# Mutating an antibody Fv against a Treponema dehydratase

The starting design is an antibody Fv whose loops rest mainly on strands of hydroxymyristoyl-ACP dehydratase from Treponema sp. All structures and binding outcomes here are computed; none is measured.

Target: MKTHSIDNEIVVDRSNASVTLELFIGKESDFFDGHFPQFKLIPAVGQFELISRFSKKYFGVSRSVFSIKRMKFSSPILPDSKLLMKLEHDSIKNLISFKMWSSSDEARVYSSGTFQAVKSDE

Starting design: VH: EVQLVESGGDLVKPGGSLKLSCAASRFTFSDYSMSWVRQTPDKRLEWVATILIGGGTTYYPDSVKGRFTISRDNAKNTLYLQMSSLRSEDTAMYYCARNEDFYPDYWGQGTSVTVSS VL: DVVMTQTPLSLPVSLGDQASISCRSSQSVDNFGSFKYLHWYLQKPGQSPKVLMYKNSNRASGVSDRFSGSGSGTDFTLKISRVEAEDLGVYFCSQVHGVRPTFGAGTKLELK

Backbone model:
Amino acid sequence: MKTHSIDNEIVVDRSNASVTLELFIGKESDFFDGHFPQFKLIPAVGQFELISRFSKKYFGVSRSVFSIKRMKFSSPILPDSKLLMKLEHDSIKNLISFKMWSSSDEARVYSSGTFQAVKSDE
Amino acid sequence: EVQLVESGGDLVKPGGSLKLSCAASRFTFSDYSMSWVRQTPDKRLEWVATILIGGGTTYYPDSVKGRFTISRDNAKNTLYLQMSSLRSEDTAMYYCARNEDFYPDYWGQGTSVTVSS
Amino acid sequence: DVVMTQTPLSLPVSLGDQASISCRSSQSVDNFGSFKYLHWYLQKPGQSPKVLMYKNSNRASGVSDRFSGSGSGTDFTLKISRVEAEDLGVYFCSQVHGVRPTFGAGTKLELK
């Protein structure tokens, strides 16, 4: 059984306000089952789901419902992609900044952006 | 305080090989990405290699790609740089560095490599 | 790659002087986030480089508040409000683009 989650993310770099994660998105991931069945790829909404999950996991924050989004989704993520995700938390300005790119081709950027963050209820 | 101690620098001929080691202590080595940075005789600093946490992903500038290999042994708290096909322009002081957010925040004292006929 | 240009390359001073070192990058350091990945290192004679300032304006642990970093885009400045003997050495600026740091050629702060 597959889930939307990338259950085995790997921390590959860190600082006091940032984390870089290595993710592998296999072709059996259920990201592909219902969103775009004729195109096996991860669209913008799926990319933001990953970003939101790891923002909550690593920094305990979620996107504010009143956030002005400054996000760009440049390329879909193909099956069996190995990628990096950098998350940066500015706890003074309450911002999460993110970038996702191919681990093998640094020029292939999937998405980047910044959103206003609030402490998650958990 | 973070401690990084490089070793293995030597005088070698062009085309030769050399393996540098860096012993890390006083921090949890396996939690950090690591780099090698060299200082050439004109005192310029040049990044040489980075290895990410876990050791599965490495990066090199074009000047050394295919000739140098960075690796790590987290059980021994040791970082390595295997150098091959050495050239005179590889002559430098080689520093082991710990990264925070991909910038070197602690540097070792260096080990000297001279490539000369 | 991103080229970092420092000026001046040599900065003779008297103790107590204010000093200012400029660093210009060939590409903007301002990116998608709040932080500017522009760093400063000091290499004292006979020593390895040590981080002095990180992410533009943040002083590393133990660094005097006589040091300040400022700037945005492509133009950055390190200032020393009152030079002391322990400040002498070579200052390098550095940026990180993705995972790839590049360094300026250095500015030697030395006594007149």

Numbering is sequential along each chain. Residues tagged VH or VL belong to the binder, and untagged ones to the target. VH covers the stretch from Val11 to Glu22, while VL lies over Glu88 to Lys99. Each candidate is compared with the incumbent, the best design so far.

## VH D31L and VL Y37P/R100K

Problem: VH Asp31 (CDR-H1) and VL Arg100 (CDR-L3) form salt bridges with Arg14 and Glu106. VL Tyr37 (CDR-L1) hydrogen-bonds to Lys86 and Glu88. What happens to affinity with these mutations?

Solution: Predicted affinity falls sharply, and no reliable pose emerges. Lost polar contacts or a proline-distorted backbone could be responsible.

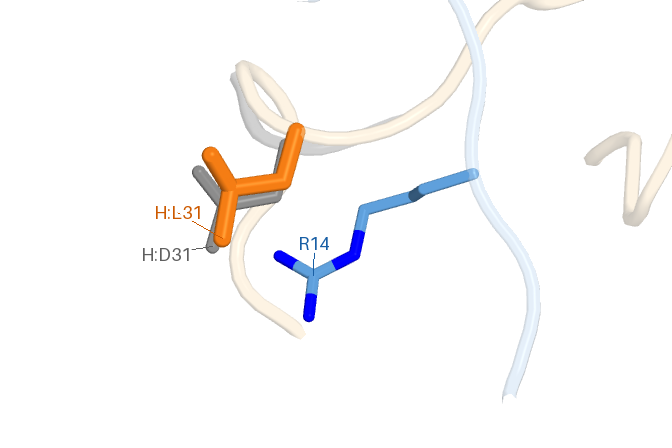
VH D31L near Arg14, overlaid on the earlier pose, with the old side chain gray, the new orange and the target blue. Here and below, any dashes link polar atoms that lie close in one sampled model; the text follows the consensus of the predictions, so the two can differ.

## VH T57Y/Y59T and VL F35I

Problem: In CDR-H2, VH Thr57 hydrogen-bonds to Glu22 and VH Tyr59 leans on Glu106. VL Phe35 (CDR-L1) touches Ala17, Glu88 and Asp90. Could these mutations weaken binding?

Solution: Yes, the predicted weakening is large, and placement becomes uncertain. Two aromatic contacts go at once, which may explain it.

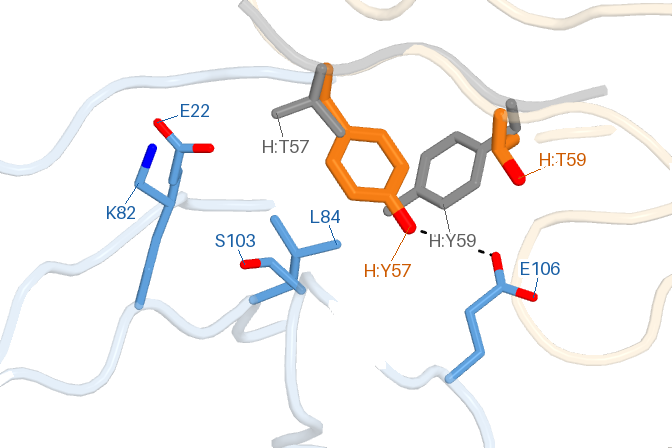
VH T57Y/Y59T with Glu22 and Glu106.

## VH Y59W/D101N/F102E

Problem: VH Tyr59 touches Glu106. In CDR-H3, VH Asp101 pairs with Lys86 and VH Phe102 covers Asp13 and Thr20. Is this candidate better, worse or equivalent?

Solution: Far worse by prediction, with no trustworthy pose. A glutamate beside Asp13 plausibly adds repulsion.

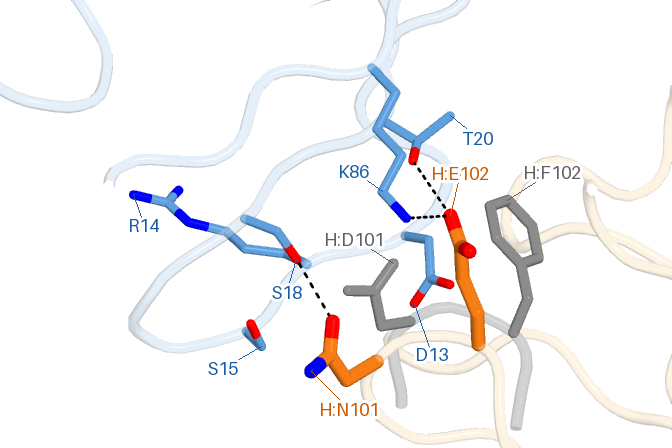
VH D101N/F102E near Asp13, Thr20 and Lys86.

## VH Y32S

Problem: VH Tyr32 (CDR-H1) has no consistent target contact. Should we prioritize serine here?

Solution: No particular reason; expected binding is about unchanged, so the incumbent stays. Serine makes no lasting contact either, suggesting the ring is dispensable.

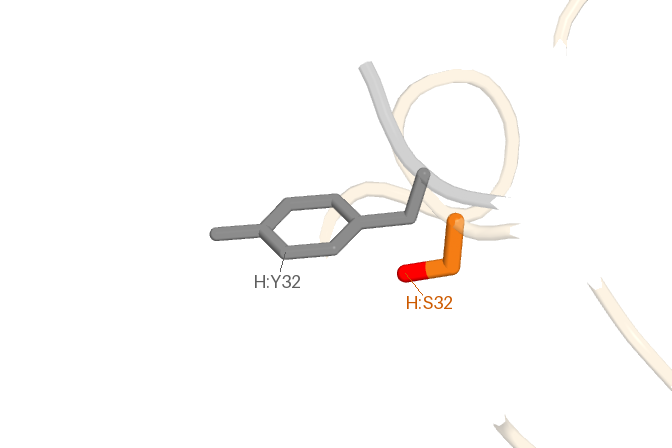
VH Y32S, with no target residue close enough to draw.

## VH T57S and VL S34D/G98Q

Problem: VH Thr57 hydrogen-bonds to Glu22, and VL Ser34 (CDR-L1) to Glu88 and Asp90. VL Gly98 (CDR-L3) has no regular partner. Do these mutations improve affinity?

Solution: Yes, predicted affinity improves, and this becomes the incumbent. VH Ser57 keeps its bond, and VL Asp34 pairs with Lys93 despite nearby Asp90. VL Gln98 lies against Trp101 and hydrogen-bonds to Lys99 and the Glu106 backbone. These additions probably help, though their shares cannot be separated.

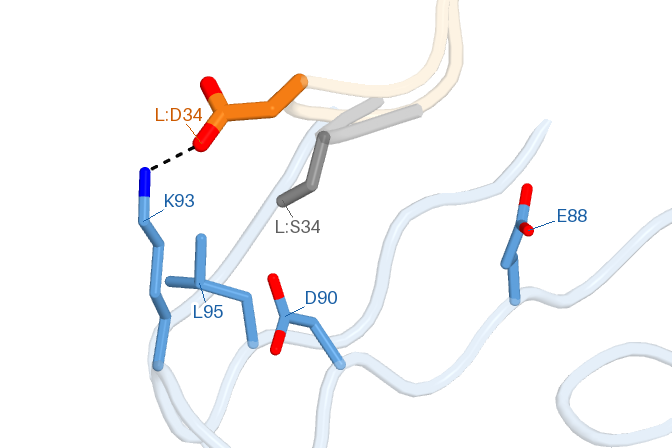
VL S34D near Asp90 and Lys93.

## VH S33R/F102L and VL F35V

Problem: VH Ser33 (CDR-H1) hydrogen-bonds to Asp13, VH Phe102 covers Asp13 and Thr20, and VL Phe35 touches Glu88. How does affinity respond?

Solution: Computed affinity drops steeply, leaving no dependable pose. Arginine may be too bulky, and the smaller hydrophobic residues may leave gaps.

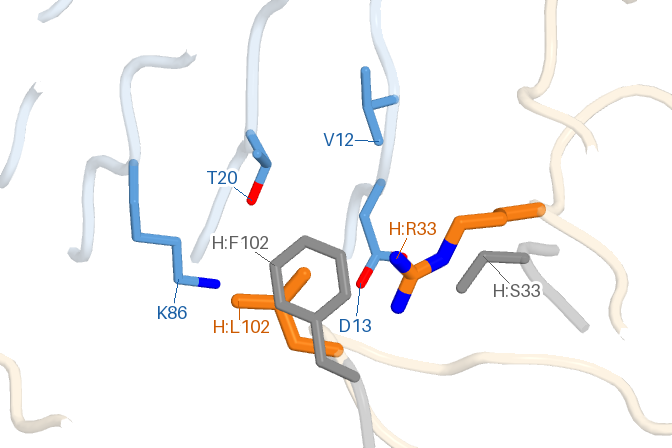
VH S33R/F102L near Asp13 and Thr20.

## VH L52F/I53G and VL F32Y

Problem: VH Leu52 and VH Ile53 (CDR-H2) press on Val12. VL Phe32 (CDR-L1) spans Lys86, Glu88 and Ser97 to Lys99. Could this set weaken the interaction?

Solution: Yes, it is expected to weaken it greatly, and the pose is unresolved. Disrupted hydrophobic packing around Val12 is one possible cause.

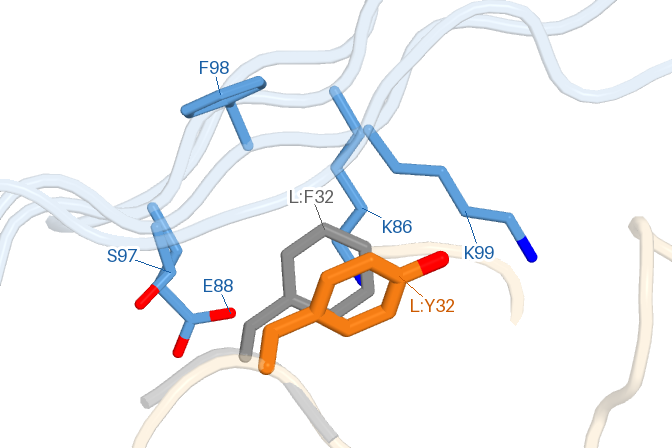
VL F32Y near Ser97, Phe98 and Lys99.

## VH E100T and VL F32Y/H97Q

Problem: VH Glu100 (CDR-H3) rests on Ser15, VL Phe32 lies across Ser97 to Lys99, and VL His97 (CDR-L3) grazes Lys99. Better, worse or equivalent?

Solution: Equivalent by prediction, so the incumbent remains. VH Thr100 hydrogen-bonds to the Arg14 backbone, VL Tyr32 only brushes Ser112 to Thr114, and VL Gln97 still grazes Lys99. Gains and losses may cancel. Tolerance of VL F32Y here points suspicion at the previous candidate's VH mutations.

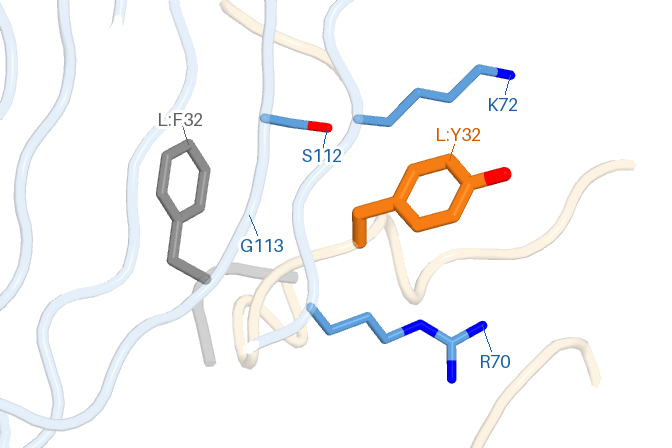
VL F32Y near Ser112 and Gly113, with the old binder overlaid on the new pose.

## VH Y59P and VL F32L/Y37H

Problem: VH Tyr59 touches Glu106, VL Phe32 covers Ser97 to Lys99, and VL Tyr37 bonds to Lys86 and Glu88. Does this set deserve priority?

Solution: No; modelled binding falls. The pose shifts, taking VL Leu32 to Arg70, while VH Pro59 and VL His37 scarcely reach Glu106 and Lys86. Lost hydrogen bonds, including the one to Glu22, likely contribute.

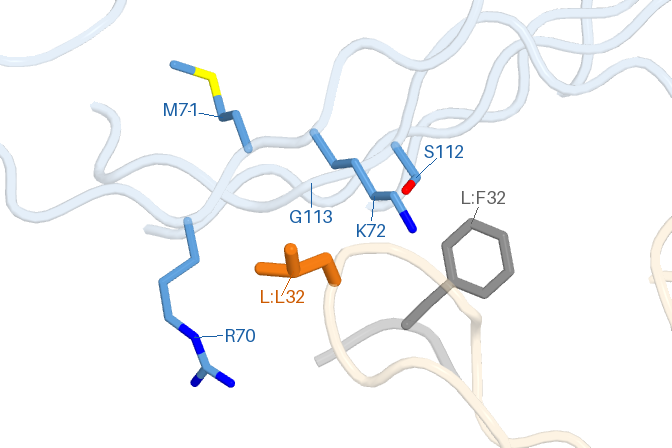
VL F32L near Arg70, with the old binder overlaid on the new pose.

## VH D101E

Problem: VH Asp101 pairs with Lys86 and hydrogen-bonds to Ser18, close to acidic Asp13 and Glu88. Does a longer acid improve affinity?

Solution: No, predicted affinity is steady, and the mutation is not kept. Glutamate retains the salt bridge and bonds to Ser15 instead of Ser18, apparently an even trade.

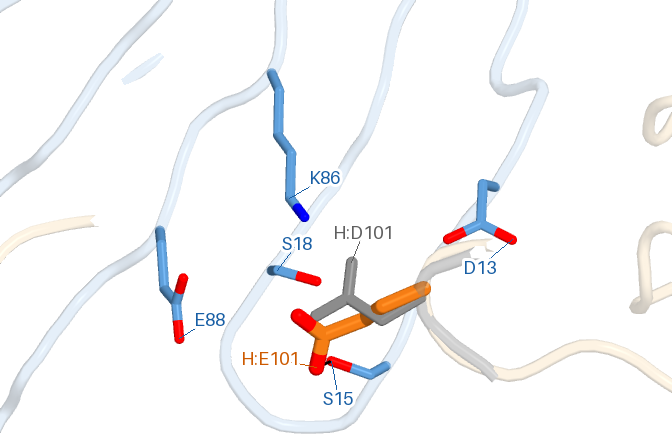
VH D101E with Ser15, Ser18 and Lys86.

## VH Y59R

Problem: VH Tyr59 leans on Glu106. What does arginine do to affinity?

Solution: Predicted affinity falls sharply. Arginine gains a salt bridge with Glu106 and a hydrogen bond to Ser103, but contacts with Ser15, Ser18 and Glu88 disappear elsewhere. Local charge pairing seems to come at the expense of overall fit.

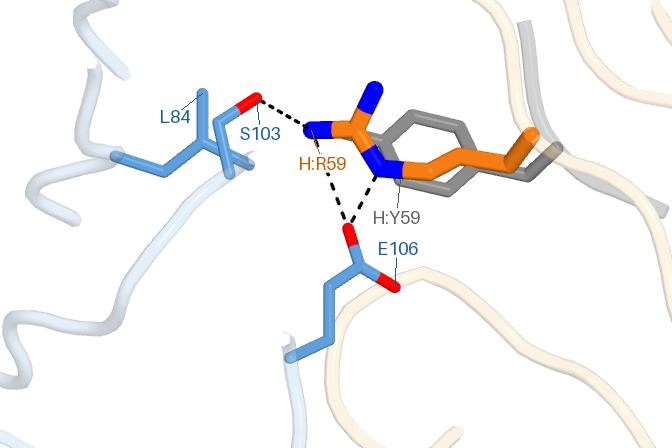
VH Y59R with Ser103 and Glu106.

## VL V96S

Problem: VL Val96 (CDR-L3) makes no sustained target contact. Could serine weaken binding?

Solution: Unlikely; it is predicted to strengthen it, giving a new incumbent. Serine itself only skims Lys86, so the benefit seems indirect. The pose shifts: VH Phe102 reaches Lys86, VL Asn31 hydrogen-bonds to Ser97 and the Phe98 backbone, and VH Tyr59 leaves Glu106.

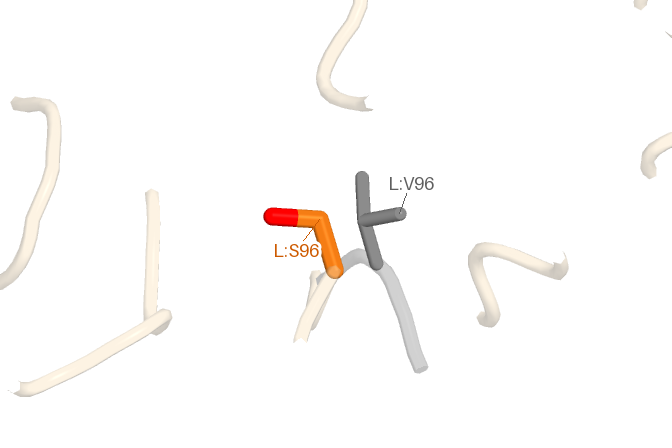
VL V96S, with no target residue near enough to show.

## VH D101L/F102I and VL F35L

Problem: VH Asp101 pairs with Lys86, VH Phe102 covers Asp13, Thr20, Lys86 and Trp101, and VL Phe35 spreads from Glu88 to Ser97 and Thr114. Is an all-aliphatic replacement better, worse or equivalent?

Solution: Much worse in the prediction, without a credible pose. Greasy side chains alone seem unable to replace a charge and two broad rings.

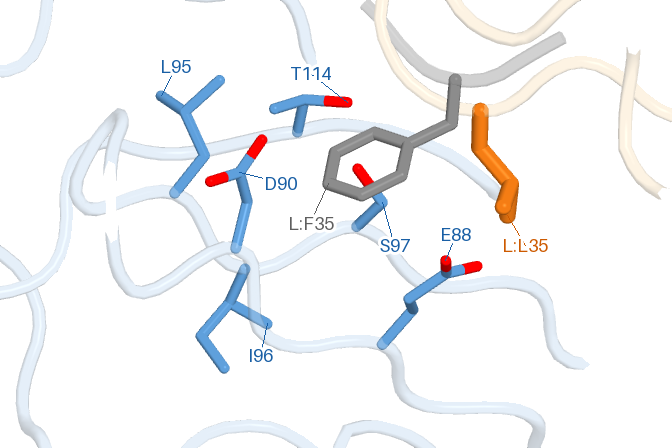
VL F35L near Leu95, Ser97 and Thr114.

## VH S33D/L52R/F102S

Problem: VH Ser33 bonds to Asp13, VH Leu52 touches Val12, and VH Phe102 lies over Asp13 and Thr20. Should this candidate be a priority?

Solution: No; expected binding drops heavily, and no clear pose remains. An acid facing Asp13, a charge against Val12 and a missing ring could each hurt.

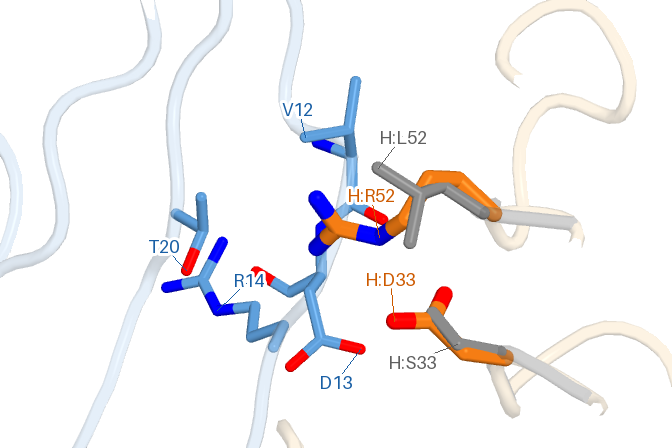
VH S33D/L52R near Val12 and Asp13, overlaid on the earlier pose.

## VL N31F/D34H/Q98F

Problem: VL Asn31 (CDR-L1) hydrogen-bonds to Ser97, Phe98 and Gly113. VL Asp34 now pairs with Arg70, and VL Gln98 bonds to the Glu106 backbone. Do rings here improve affinity?

Solution: No, computed affinity drops greatly. VL Phe31 lies on Ser97 to Lys99, VL His34 on Leu95 and VL Phe98 around Trp101, but the hydrogen bonds and salt bridge vanish. Packing probably cannot repay that loss.

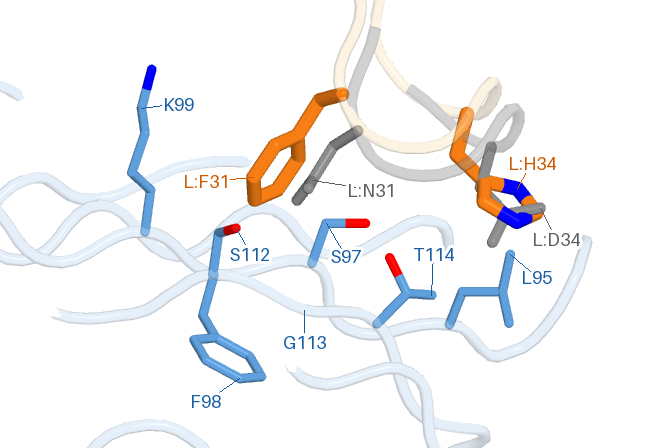
VL N31F/D34H near Leu95, Ser97 and Thr114.

## VH Y32S/E100L and VL G33D

Problem: VH Glu100 rests on Ser15, while VH Tyr32 and VL Gly33 (CDR-L1) lack stable contacts. What happens to affinity?

Solution: Predicted affinity rises, and the candidate becomes the incumbent. VH Leu100 stays on Ser15, VH Ser32 remains free, and VL Asp33 just reaches Arg70. VH Asp101 regains Ser18 but loses its Lys86 salt bridge. These contacts do not clearly explain the gain.

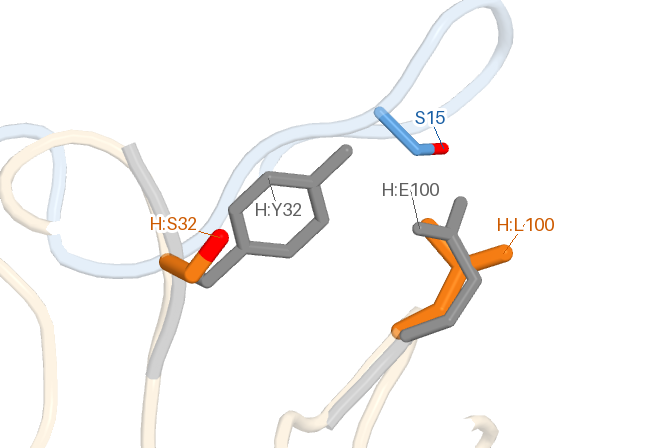
VH Y32S/E100L with Ser15.

## What this target wants

The best design carries VH Y32S/T57S/E100L and VL G33D/S34D/V96S/G98Q. It is predicted to bind far better than the start, with a confidently modelled interface.

Final design: VH: EVQLVESGGDLVKPGGSLKLSCAASRFTFSDSSMSWVRQTPDKRLEWVATILIGGGSTYYPDSVKGRFTISRDNAKNTLYLQMSSLRSEDTAMYYCARNLDFYPDYWGQGTSVTVSS VL: DVVMTQTPLSLPVSLGDQASISCRSSQSVDNFDDFKYLHWYLQKPGQSPKVLMYKNSNRASGVSDRFSGSGSGTDFTLKISRVEAEDLGVYFCSQSHQVRPTFGAGTKLELK

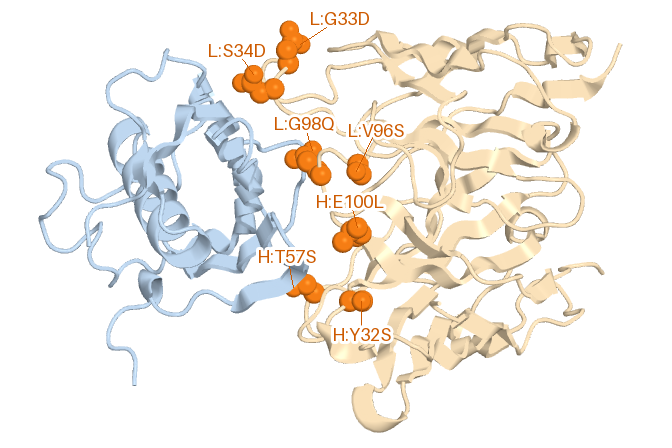
The final complex, target pale blue and binder pale orange, with side chains that differ from the start as orange spheres.

On VH, the predictions favor small hydroxyl residues at 33 and 57 for Asp13 and Glu22, aliphatic residues at 52 and 53 against Val12, and phenylalanine at 102. Either acid suits VH 101.

On VL, they favor amides at 31 and 98 that reach the target backbone, aspartate at 34 for Arg70, phenylalanine at 35, tyrosine at 37 and a small serine at 96.

They discourage arginine at VH 59, trading polar anchors for rings, and removing the rings at VH 102 and VL 35. Most of these preferences come from combined mutations, so the case for any single position remains tentative.